# Fitting a Three-Dimensional Patch: A Minibinder on Sorting Nexin-15

## The surface being covered

The target is sorting nexin-15, and the binder is an 87-residue helical minibinder. It covers a patch where a short helix, a strand and two loops of the target come together.

Target sequence: MSRQAKDDFLRHYTVSDPRTHPKGYTEYKVTAQFISKKDPEDVKEVVVWKRYSDFHKLHGDLAYTHRNLFRRLEEFPAFPRAQVFGRFEASVIEERRKGAEDLLRFTVHIPALNNSPQLKEFFRGGEVTRPSEASRDLHILPPPLIPTPLPTPPGSSLTSDLWQ

Starting binder: GASIASLEAAIEELRILYERGATAEQIMYRLERILRASGISEADYEYIMKPFRQLVESGEAEDPVMLEAFLESLIEIHRKRIKRLLQ

Predicted complex (target, then binder):
Amino acid sequence: MSRQAKDDFLRHYTVSDPRTHPKGYTEYKVTAQFISKKDPEDVKEVVVWKRYSDFHKLHGDLAYTHRNLFRRLEEFPAFPRAQVFGRFEASVIEERRKGAEDLLRFTVHIPALNNSPQLKEFFRGGEVTRPSEASRDLHILPPPLIPTPLPTPPGSSLTSDLWQ
Amino acid sequence: GASIASLEAAIEELRILYERGATAEQIMYRLERILRASGISEADYEYIMKPFRQLVESGEAEDPVMLEAFLESLIEIHRKRIKRLLQ
């Protein structure tokens, strides 16, 4: 049973900015946006960097939860196959990025997945920030030149509060 | 041909070793010996061994899904290489 407090925020997931790690794997920037339903200008982001094996594990964990708890009326999204050779080809990197994003966006519609401990753990230790939409607004309006130092984010407890 | 069947048989031996509890590192050493004995070029040797060493170093080789994907890819790559040579 989903709780109304969890529905006070809209969630939006993006997977972006692939980069190759020196140990020979691609990392992806995973962003969870939490948008207040009461104040759409109140947006918080949690950012983690994850690789294919992290998504593959998450996909399996969520598929298991989905199969055990859900009617067979809704199909669980596919995920790109494990692949070693050619994994640095642009098409494979993009296919994995899209598959990871599709997986995360699927969870938004299913409270048992959206609130799962596996998804919460996937984002544990993520950096909580307020996203700058300033590139668009600053592009339209002349920006002030005063740099604002970013506050040091509180520890991982803020990430847990967002998942309540 | 015969070289295709010989490499596929050697790769199947690695899968059997893994099923019997061999570590990813033991599989890596066995694969190195197979490739060295096969007489492939140093470039082909590194093409095969570099990705596997990376899986071991990253910890991904302990995932049986990743190890199996590697072994299947070796067979597919070898078949494609032979096909191109026959054109």

On the target, the exposed loop from Ala82 to Phe88 supplies much of the patch, with the aromatic ring of Phe85 and the positive charge of Arg87. Beside it lie Tyr52, Ser53 and His56 on the helix, Tyr25 on a strand, and Pro22, Lys23 and Arg51 in loops. The binder met this surface with its third and fourth helices. Tyr47, Pro51, Phe70, Ser73 and Ile77 all lay against Phe85, while Val65 and Met66 faced the target's helix.

Everything reported here, structures and changes in binding alike, is a plausible but untested prediction from a structural model. Each step below was compared with the working design, meaning the best version so far.

## The third helix and the loop after it

The first step combined two mutations on helix 3: serine in place of Gln54 and phenylalanine in place of Ser58. Gln54 had touched the target's Gly24 and hydrogen-bonded to Arg87. Ser58 had rested on Tyr25, and its backbone had hydrogen-bonded to Arg51. Predicted binding was weaker, so the starting design stayed in place. Ser54 kept a hydrogen bond to Arg87, while Phe58 moved onto Lys23, Gly24 and Phe88. The lost backbone bond to Arg51 may have cost more than the new ring contacts returned.

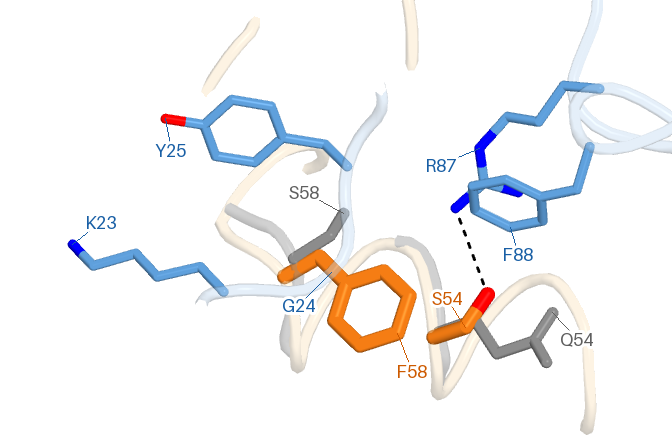
Phenylalanine in place of Ser58 and serine in place of Gln54 (new side chains orange, old ones gray), near target residues Lys23, Gly24, Tyr25, Arg87 and Phe88 (blue), with the old binder laid onto the new pose. Dashes in these pictures mark polar contacts in a single prediction; the text goes by what most predictions agree on, which may be fewer bonds.

Next came arginine in place of Glu57, a helix 3 residue with no steady contact to the target. Predicted binding was about the same, and the mutation was not kept. Arg57 only grazed Lys23; both carry positive charge, so little attraction would be expected between them.

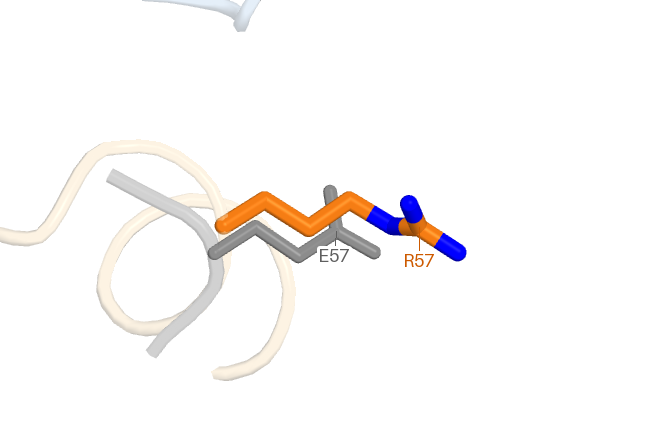
Arginine in place of Glu57, with no target residue close enough to be drawn.

The following step paired glutamate in place of Ser6, on helix 1 and away from the target, with threonine in place of Pro51, which had sat against Phe85. Predicted binding was stronger, and both mutations entered the working design. Thr51 still lay against Phe85, and the binder's Ile48 now reached that ring too. The added nonpolar contact may have helped, but the step does not separate the two mutations.

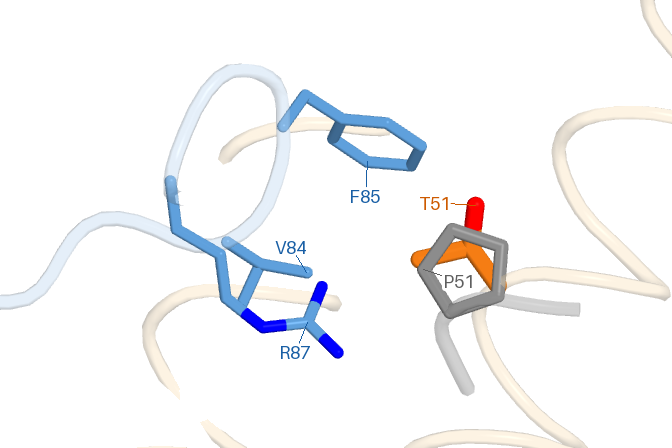
Threonine in place of Pro51, near target residues Val84, Phe85 and Arg87.

Tyrosine in place of Gly59 was then tried alone. Gly59 sits in the loop between helices 3 and 4 and had made no steady contact. Predicted binding was weaker, and the working design stood. Tyr59 brushed Lys23 and Arg51, and the binder's Asp63 gained a hydrogen bond to Ser53, but Leu74 and Ile77 both lost their hold on Phe85. The bulky side chain probably disturbed the fit on that side.

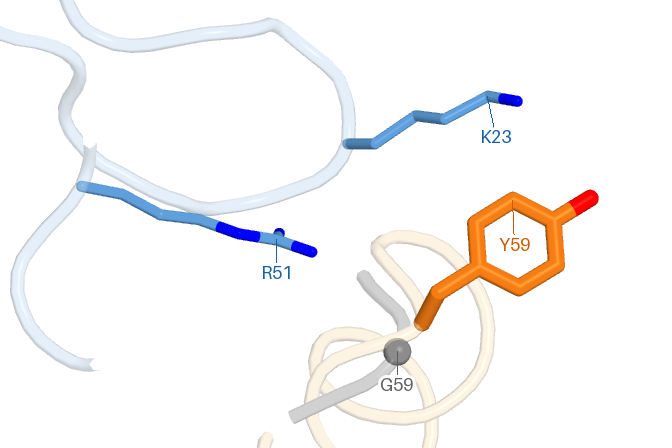
Tyrosine in place of Gly59, near target residues Lys23 and Arg51.

The same loop was revisited with lysine in place of Gly59, together with isoleucine in place of Glu57, which by now lightly touched Lys23. Predicted binding hardly moved, and neither mutation was carried forward. Ile57 settled more firmly on Lys23, and Lys59 skimmed Arg51. Neither contact looks especially favorable, since one sets a greasy side chain against a charged one and the other brings two positive charges together.

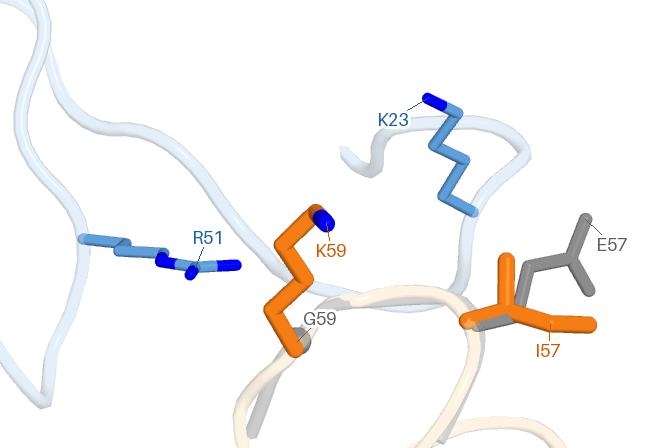
Isoleucine in place of Glu57 and lysine in place of Gly59, near target residues Lys23 and Arg51.

## Reaching Arg87, Phe85 and His56

Here aspartate took the place of Tyr47, which had lain on Phe85, and glutamate took the place of Gln54, which had lightly touched Lys23, Arg87 and Phe88. The predicted strength was again about level, so the working design did not change. Asp47 kept only a slight contact with Phe85, while Glu54 formed a salt bridge with Arg87. Perhaps the gain in charge pairing offset the lost aromatic contact.

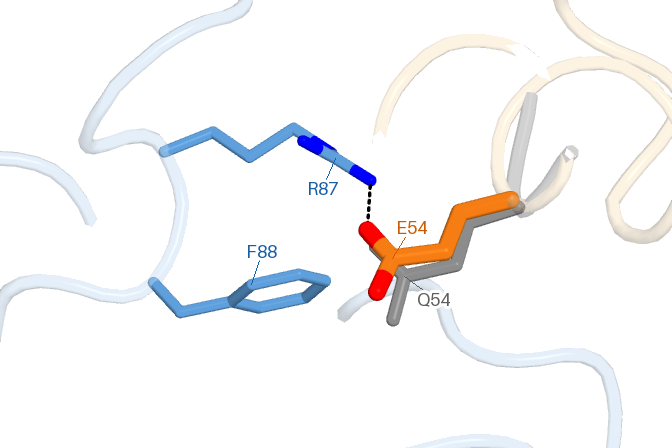
Glutamate in place of Gln54, near target residues Arg87 and Phe88.

Another step put tryptophan in place of Gly59, which had no steady contact, and threonine in place of Val65, a helix 4 residue resting on His56. Predicted binding was far weaker, and both were dropped. Trp59 barely met Arg51, and Thr65 still lay on His56. The surviving contacts do not explain so large a drop, though tryptophan's bulk in the loop is a reasonable suspect.

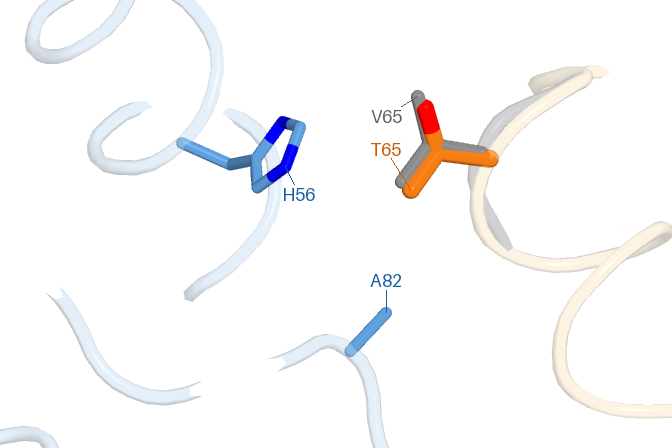
Threonine in place of Val65, near target residues His56 and Ala82.

Two aromatic residues were changed next: phenylalanine in place of Tyr47, which lay on Phe85, and isoleucine in place of Phe70, which lay on Val84 and Phe85. The prediction was far weaker binding, and the working design remained. The model could not place this variant reliably, so its new contacts cannot be read. Losing the aromatic ring at position 70 may have mattered, since position 47 kept one.

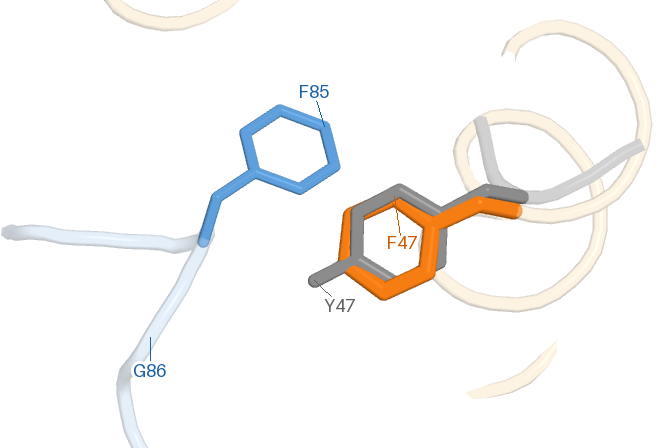
Phenylalanine in place of Tyr47, near target residues Phe85 and Gly86.

Proline then replaced Glu60, whose loop position had allowed a salt bridge with Arg87, while leucine replaced Val65 on His56. Predicted binding was far weaker, and neither mutation was kept. Pro60 made no steady contact; Leu65 touched both His56 and Ala82, but Met66 lost Tyr52. Proline cannot carry the charge that had paired with Arg87, a likely part of the loss.

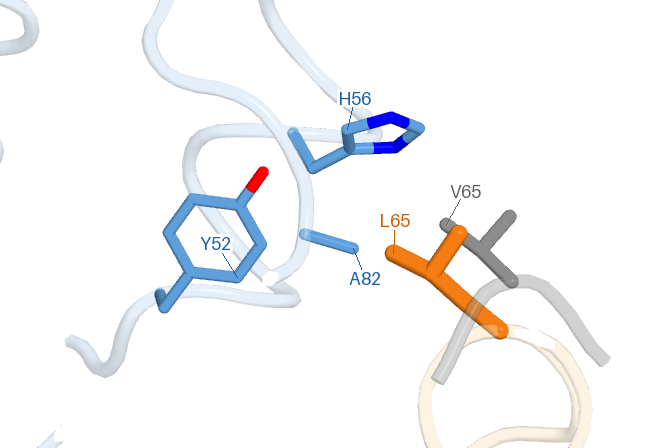
Leucine in place of Val65, near target residues Tyr52, His56 and Ala82.

## The first helix, away from the target

Phenylalanine in place of Leu7 was tested alone on helix 1, where Leu7 had no steady contact with the target. Predicted binding was stronger, and Phe7 joined the working design. It did not touch the target either, so the interface contacts offer no explanation. An effect within the binder itself is possible but not shown.

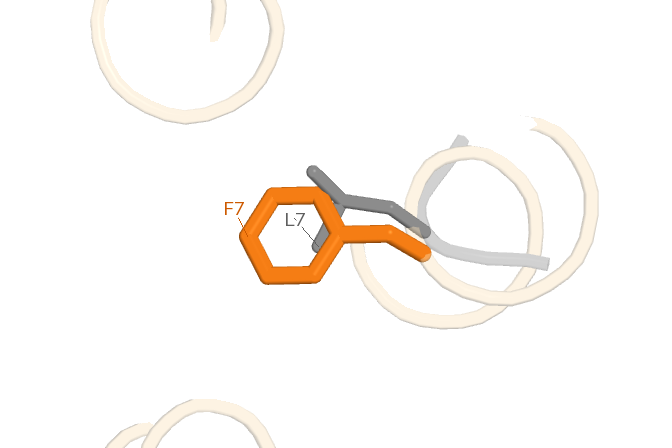
Phenylalanine in place of Leu7, with no target residue close enough to be drawn.

## The fourth helix against the Phe85 loop

Attention returned to helix 4 with lysine in place of Phe70, which covered Val84 and Phe85, and tryptophan in place of Leu74, which lay on Phe85. Predicted binding was far weaker, and the working design held. No reliable placement came out of the model, so the new contacts are unknown. A charged lysine is a poor substitute for an aromatic ring on a nonpolar surface, which may be part of the reason.

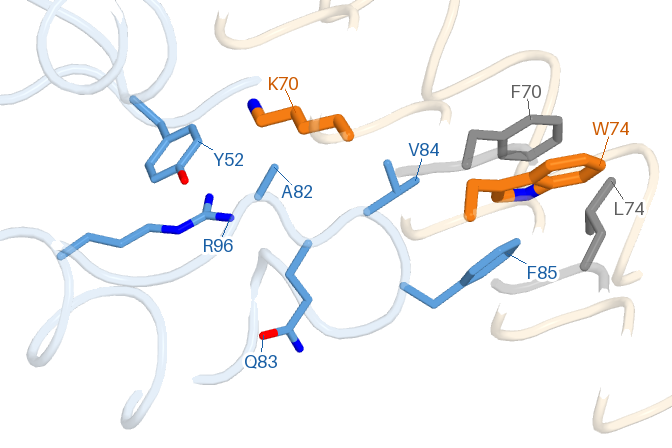
Lysine in place of Phe70 and tryptophan in place of Leu74, with the variant laid onto the earlier design's pose, near target residues Tyr52, Ala82, Gln83, Val84, Phe85 and Arg96.

The next pair was histidine in place of Ile48 and threonine in place of Ile77, two residues that had both rested on Phe85. The design was predicted to bind far more weakly and was set aside. His48 stayed against Phe85, but Thr77 scarcely reached it. Both replacements are more polar than isoleucine, so they probably suit this greasy contact less well.

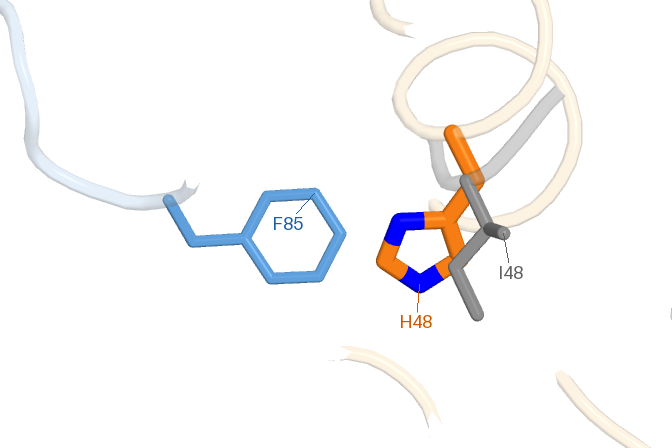
Histidine in place of Ile48, near target residue Phe85.

Glutamine in place of Glu57, which had brushed Lys23, was joined by asparagine in place of Ser73, which had lain on Phe85. Predicted binding was far weaker, and the working design was retained. Gln57 still brushed Lys23. Asn73 stayed on Phe85 and its side chain hydrogen-bonded to the backbone of Val84. Glu60 gained a salt bridge with Arg87 and Asp63 a hydrogen bond to Ser53, but Gln54 lost its bond to Arg87 and Ser58 its backbone bond to Arg51. This exchange of polar contacts does not clearly account for the size of the drop.

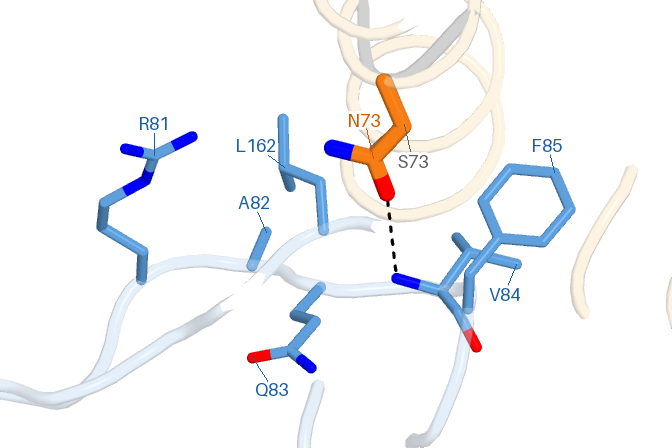
Asparagine in place of Ser73, with the old binder laid onto the new pose, near target residues Arg81, Ala82, Gln83, Val84, Phe85 and Leu162.

Larger side chains followed: leucine in place of Ala69, which sat on Ala82, and phenylalanine in place of Ser73, which sat on Phe85. Predicted binding was far weaker, and neither was adopted. Both new residues kept their partners, but the binder shifted on the target. Glu60 gained a salt bridge with Arg87, while Gln54 lost its bond there, Val65 left His56 and Met66 left Tyr52. The added bulk probably forced the shift.

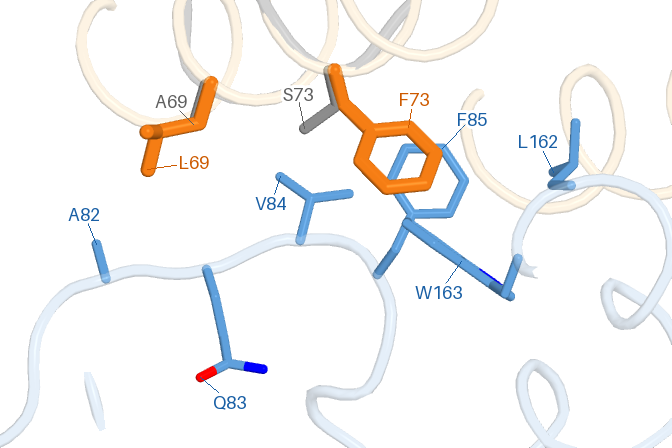
Leucine in place of Ala69 and phenylalanine in place of Ser73, with the old binder laid onto the new pose, near target residues Ala82, Gln83, Val84, Phe85, Leu162 and Trp163.

Asparagine in place of Val65, on His56, was combined with isoleucine in place of Phe70, on Val84 and Phe85. Again the predicted binding was far weaker, leaving the working design as it was. Asn65 remained on His56, but Ile70 reached only Val84. The missing contact with Phe85 is a likely contributor.

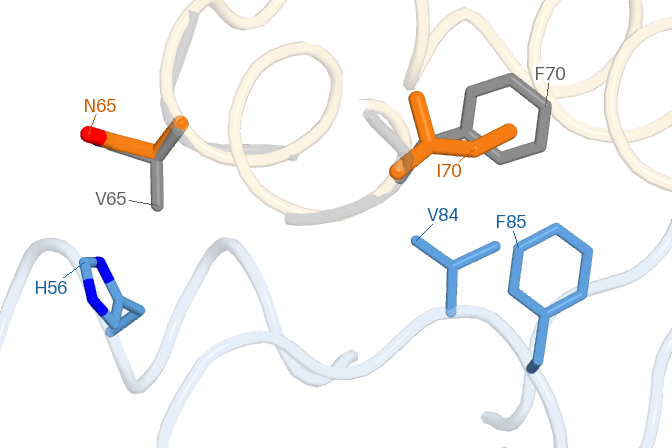
Isoleucine in place of Phe70 and asparagine in place of Val65, with the old binder laid onto the new pose, near target residues His56, Val84 and Phe85.

Valine was then tried in place of Phe70, with isoleucine in place of Thr51, which lay on Phe85. This too was predicted to bind far more weakly and was not carried forward. Ile51 kept its contact with Phe85, whereas Val70 held only Val84. Valine is smaller than phenylalanine and has no ring, which may explain the shortened reach.

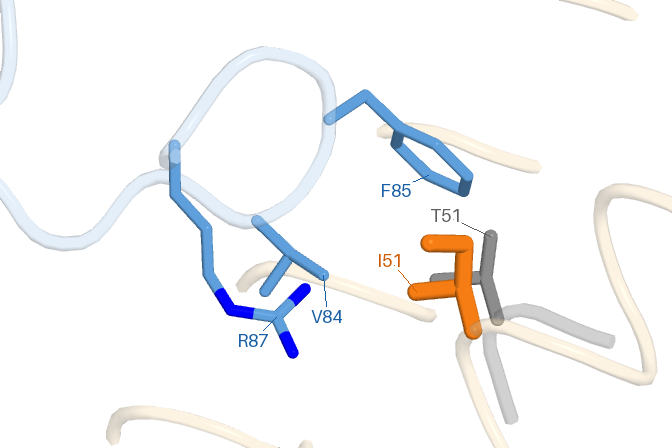
Isoleucine in place of Thr51, near target residues Val84, Phe85 and Arg87.

A further step set arginine in place of Glu57, which lightly touched Lys23, and glycine in place of Ser73, which rested on Phe85. Predicted binding was stronger, and both mutations entered the working design. Arg57 grazed Pro22 and Lys23, and Gly73 barely met Phe85. The contacts do not explain the gain, nor does the step show which mutation supplied it.

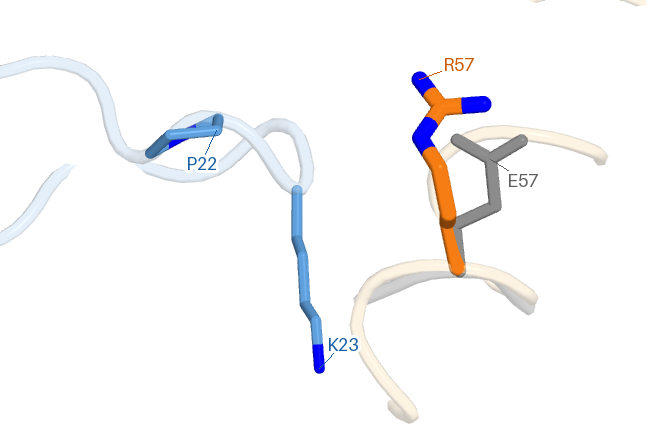
Arginine in place of Glu57, near target residues Pro22 and Lys23.

Finally, leucine replaced Phe70, which covered Val84 and Phe85, and lysine replaced Leu74, which lay on Phe85. Predicted binding was far weaker, and the working design was left unchanged. Leu70 held only Val84, though Lys74 still lay along Phe85. Glu60 gained a salt bridge with Arg87 and Val65 a contact with Ala82, but Ile48 and Thr51 left Phe85 and Gln54 lost Arg87. Weaker nonpolar cover over Phe85 is the likeliest reason.

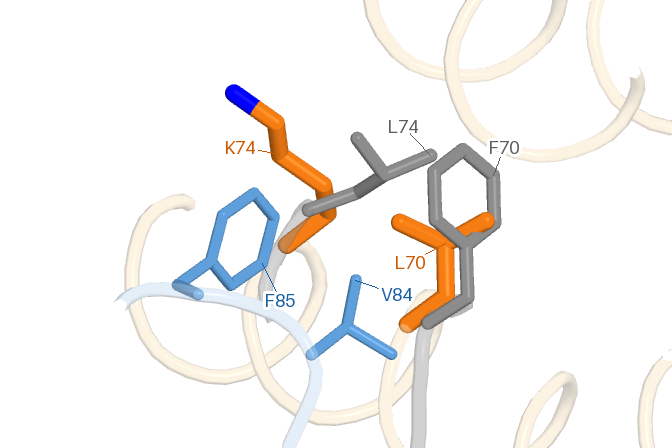
Leucine in place of Phe70 and lysine in place of Leu74, near target residues Val84 and Phe85.

The best design overall was therefore the one carrying Glu6, Phe7, Thr51, Arg57 and Gly73, with far stronger predicted binding than the start.

Final binder: GASIAEFEAAIEELRILYERGATAEQIMYRLERILRASGISEADYEYIMKTFRQLVRSGEAEDPVMLEAFLEGLIEIHRKRIKRLLQ

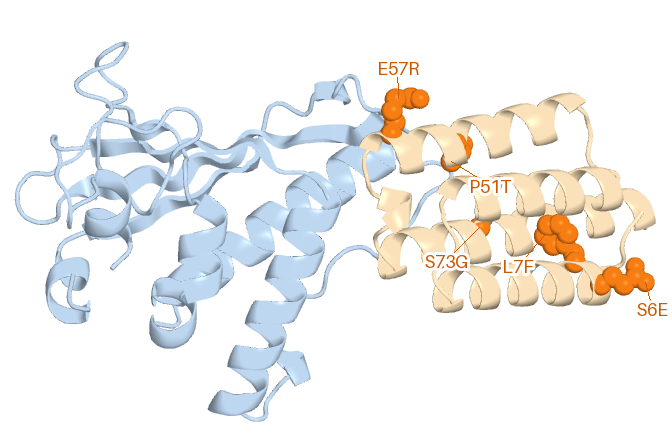
The whole final complex, with the target in pale blue, the binder in pale orange and the side chains that differ from the start as orange spheres.

## What this target wants from a binder

The predictions favor a nonpolar cover over the target's Phe85, built from Tyr47, Ile48, Thr51, Phe70, Leu74 and Ile77. Phe70 deserves the most caution: isoleucine, valine, leucine and lysine there all accompanied far weaker predicted binding, although always alongside a second mutation. Tyr47 seems more forgiving, since aspartate was tolerated when Glu54 came with it.

Position 54 suits a polar side chain that can reach Arg87, and glutamine or glutamate both served. Ser58 is best left small, with its backbone bonded to Arg51. In the neighboring loop, Gly59 should not become a large aromatic: tyrosine alone weakened predicted binding, while lysine, paired with Ile57, did not.

On helix 4, Val65 against His56 and Met66 against Tyr52 are worth keeping, as every step that altered Val65 fared badly, though never in isolation. Position 73 favors something very small, such as serine or glycine, and extra bulk at Ala69 is a risk. Helix 1 also matters, since Phe7 improved the prediction without touching the target. That is a reminder that contacts alone do not tell the whole story.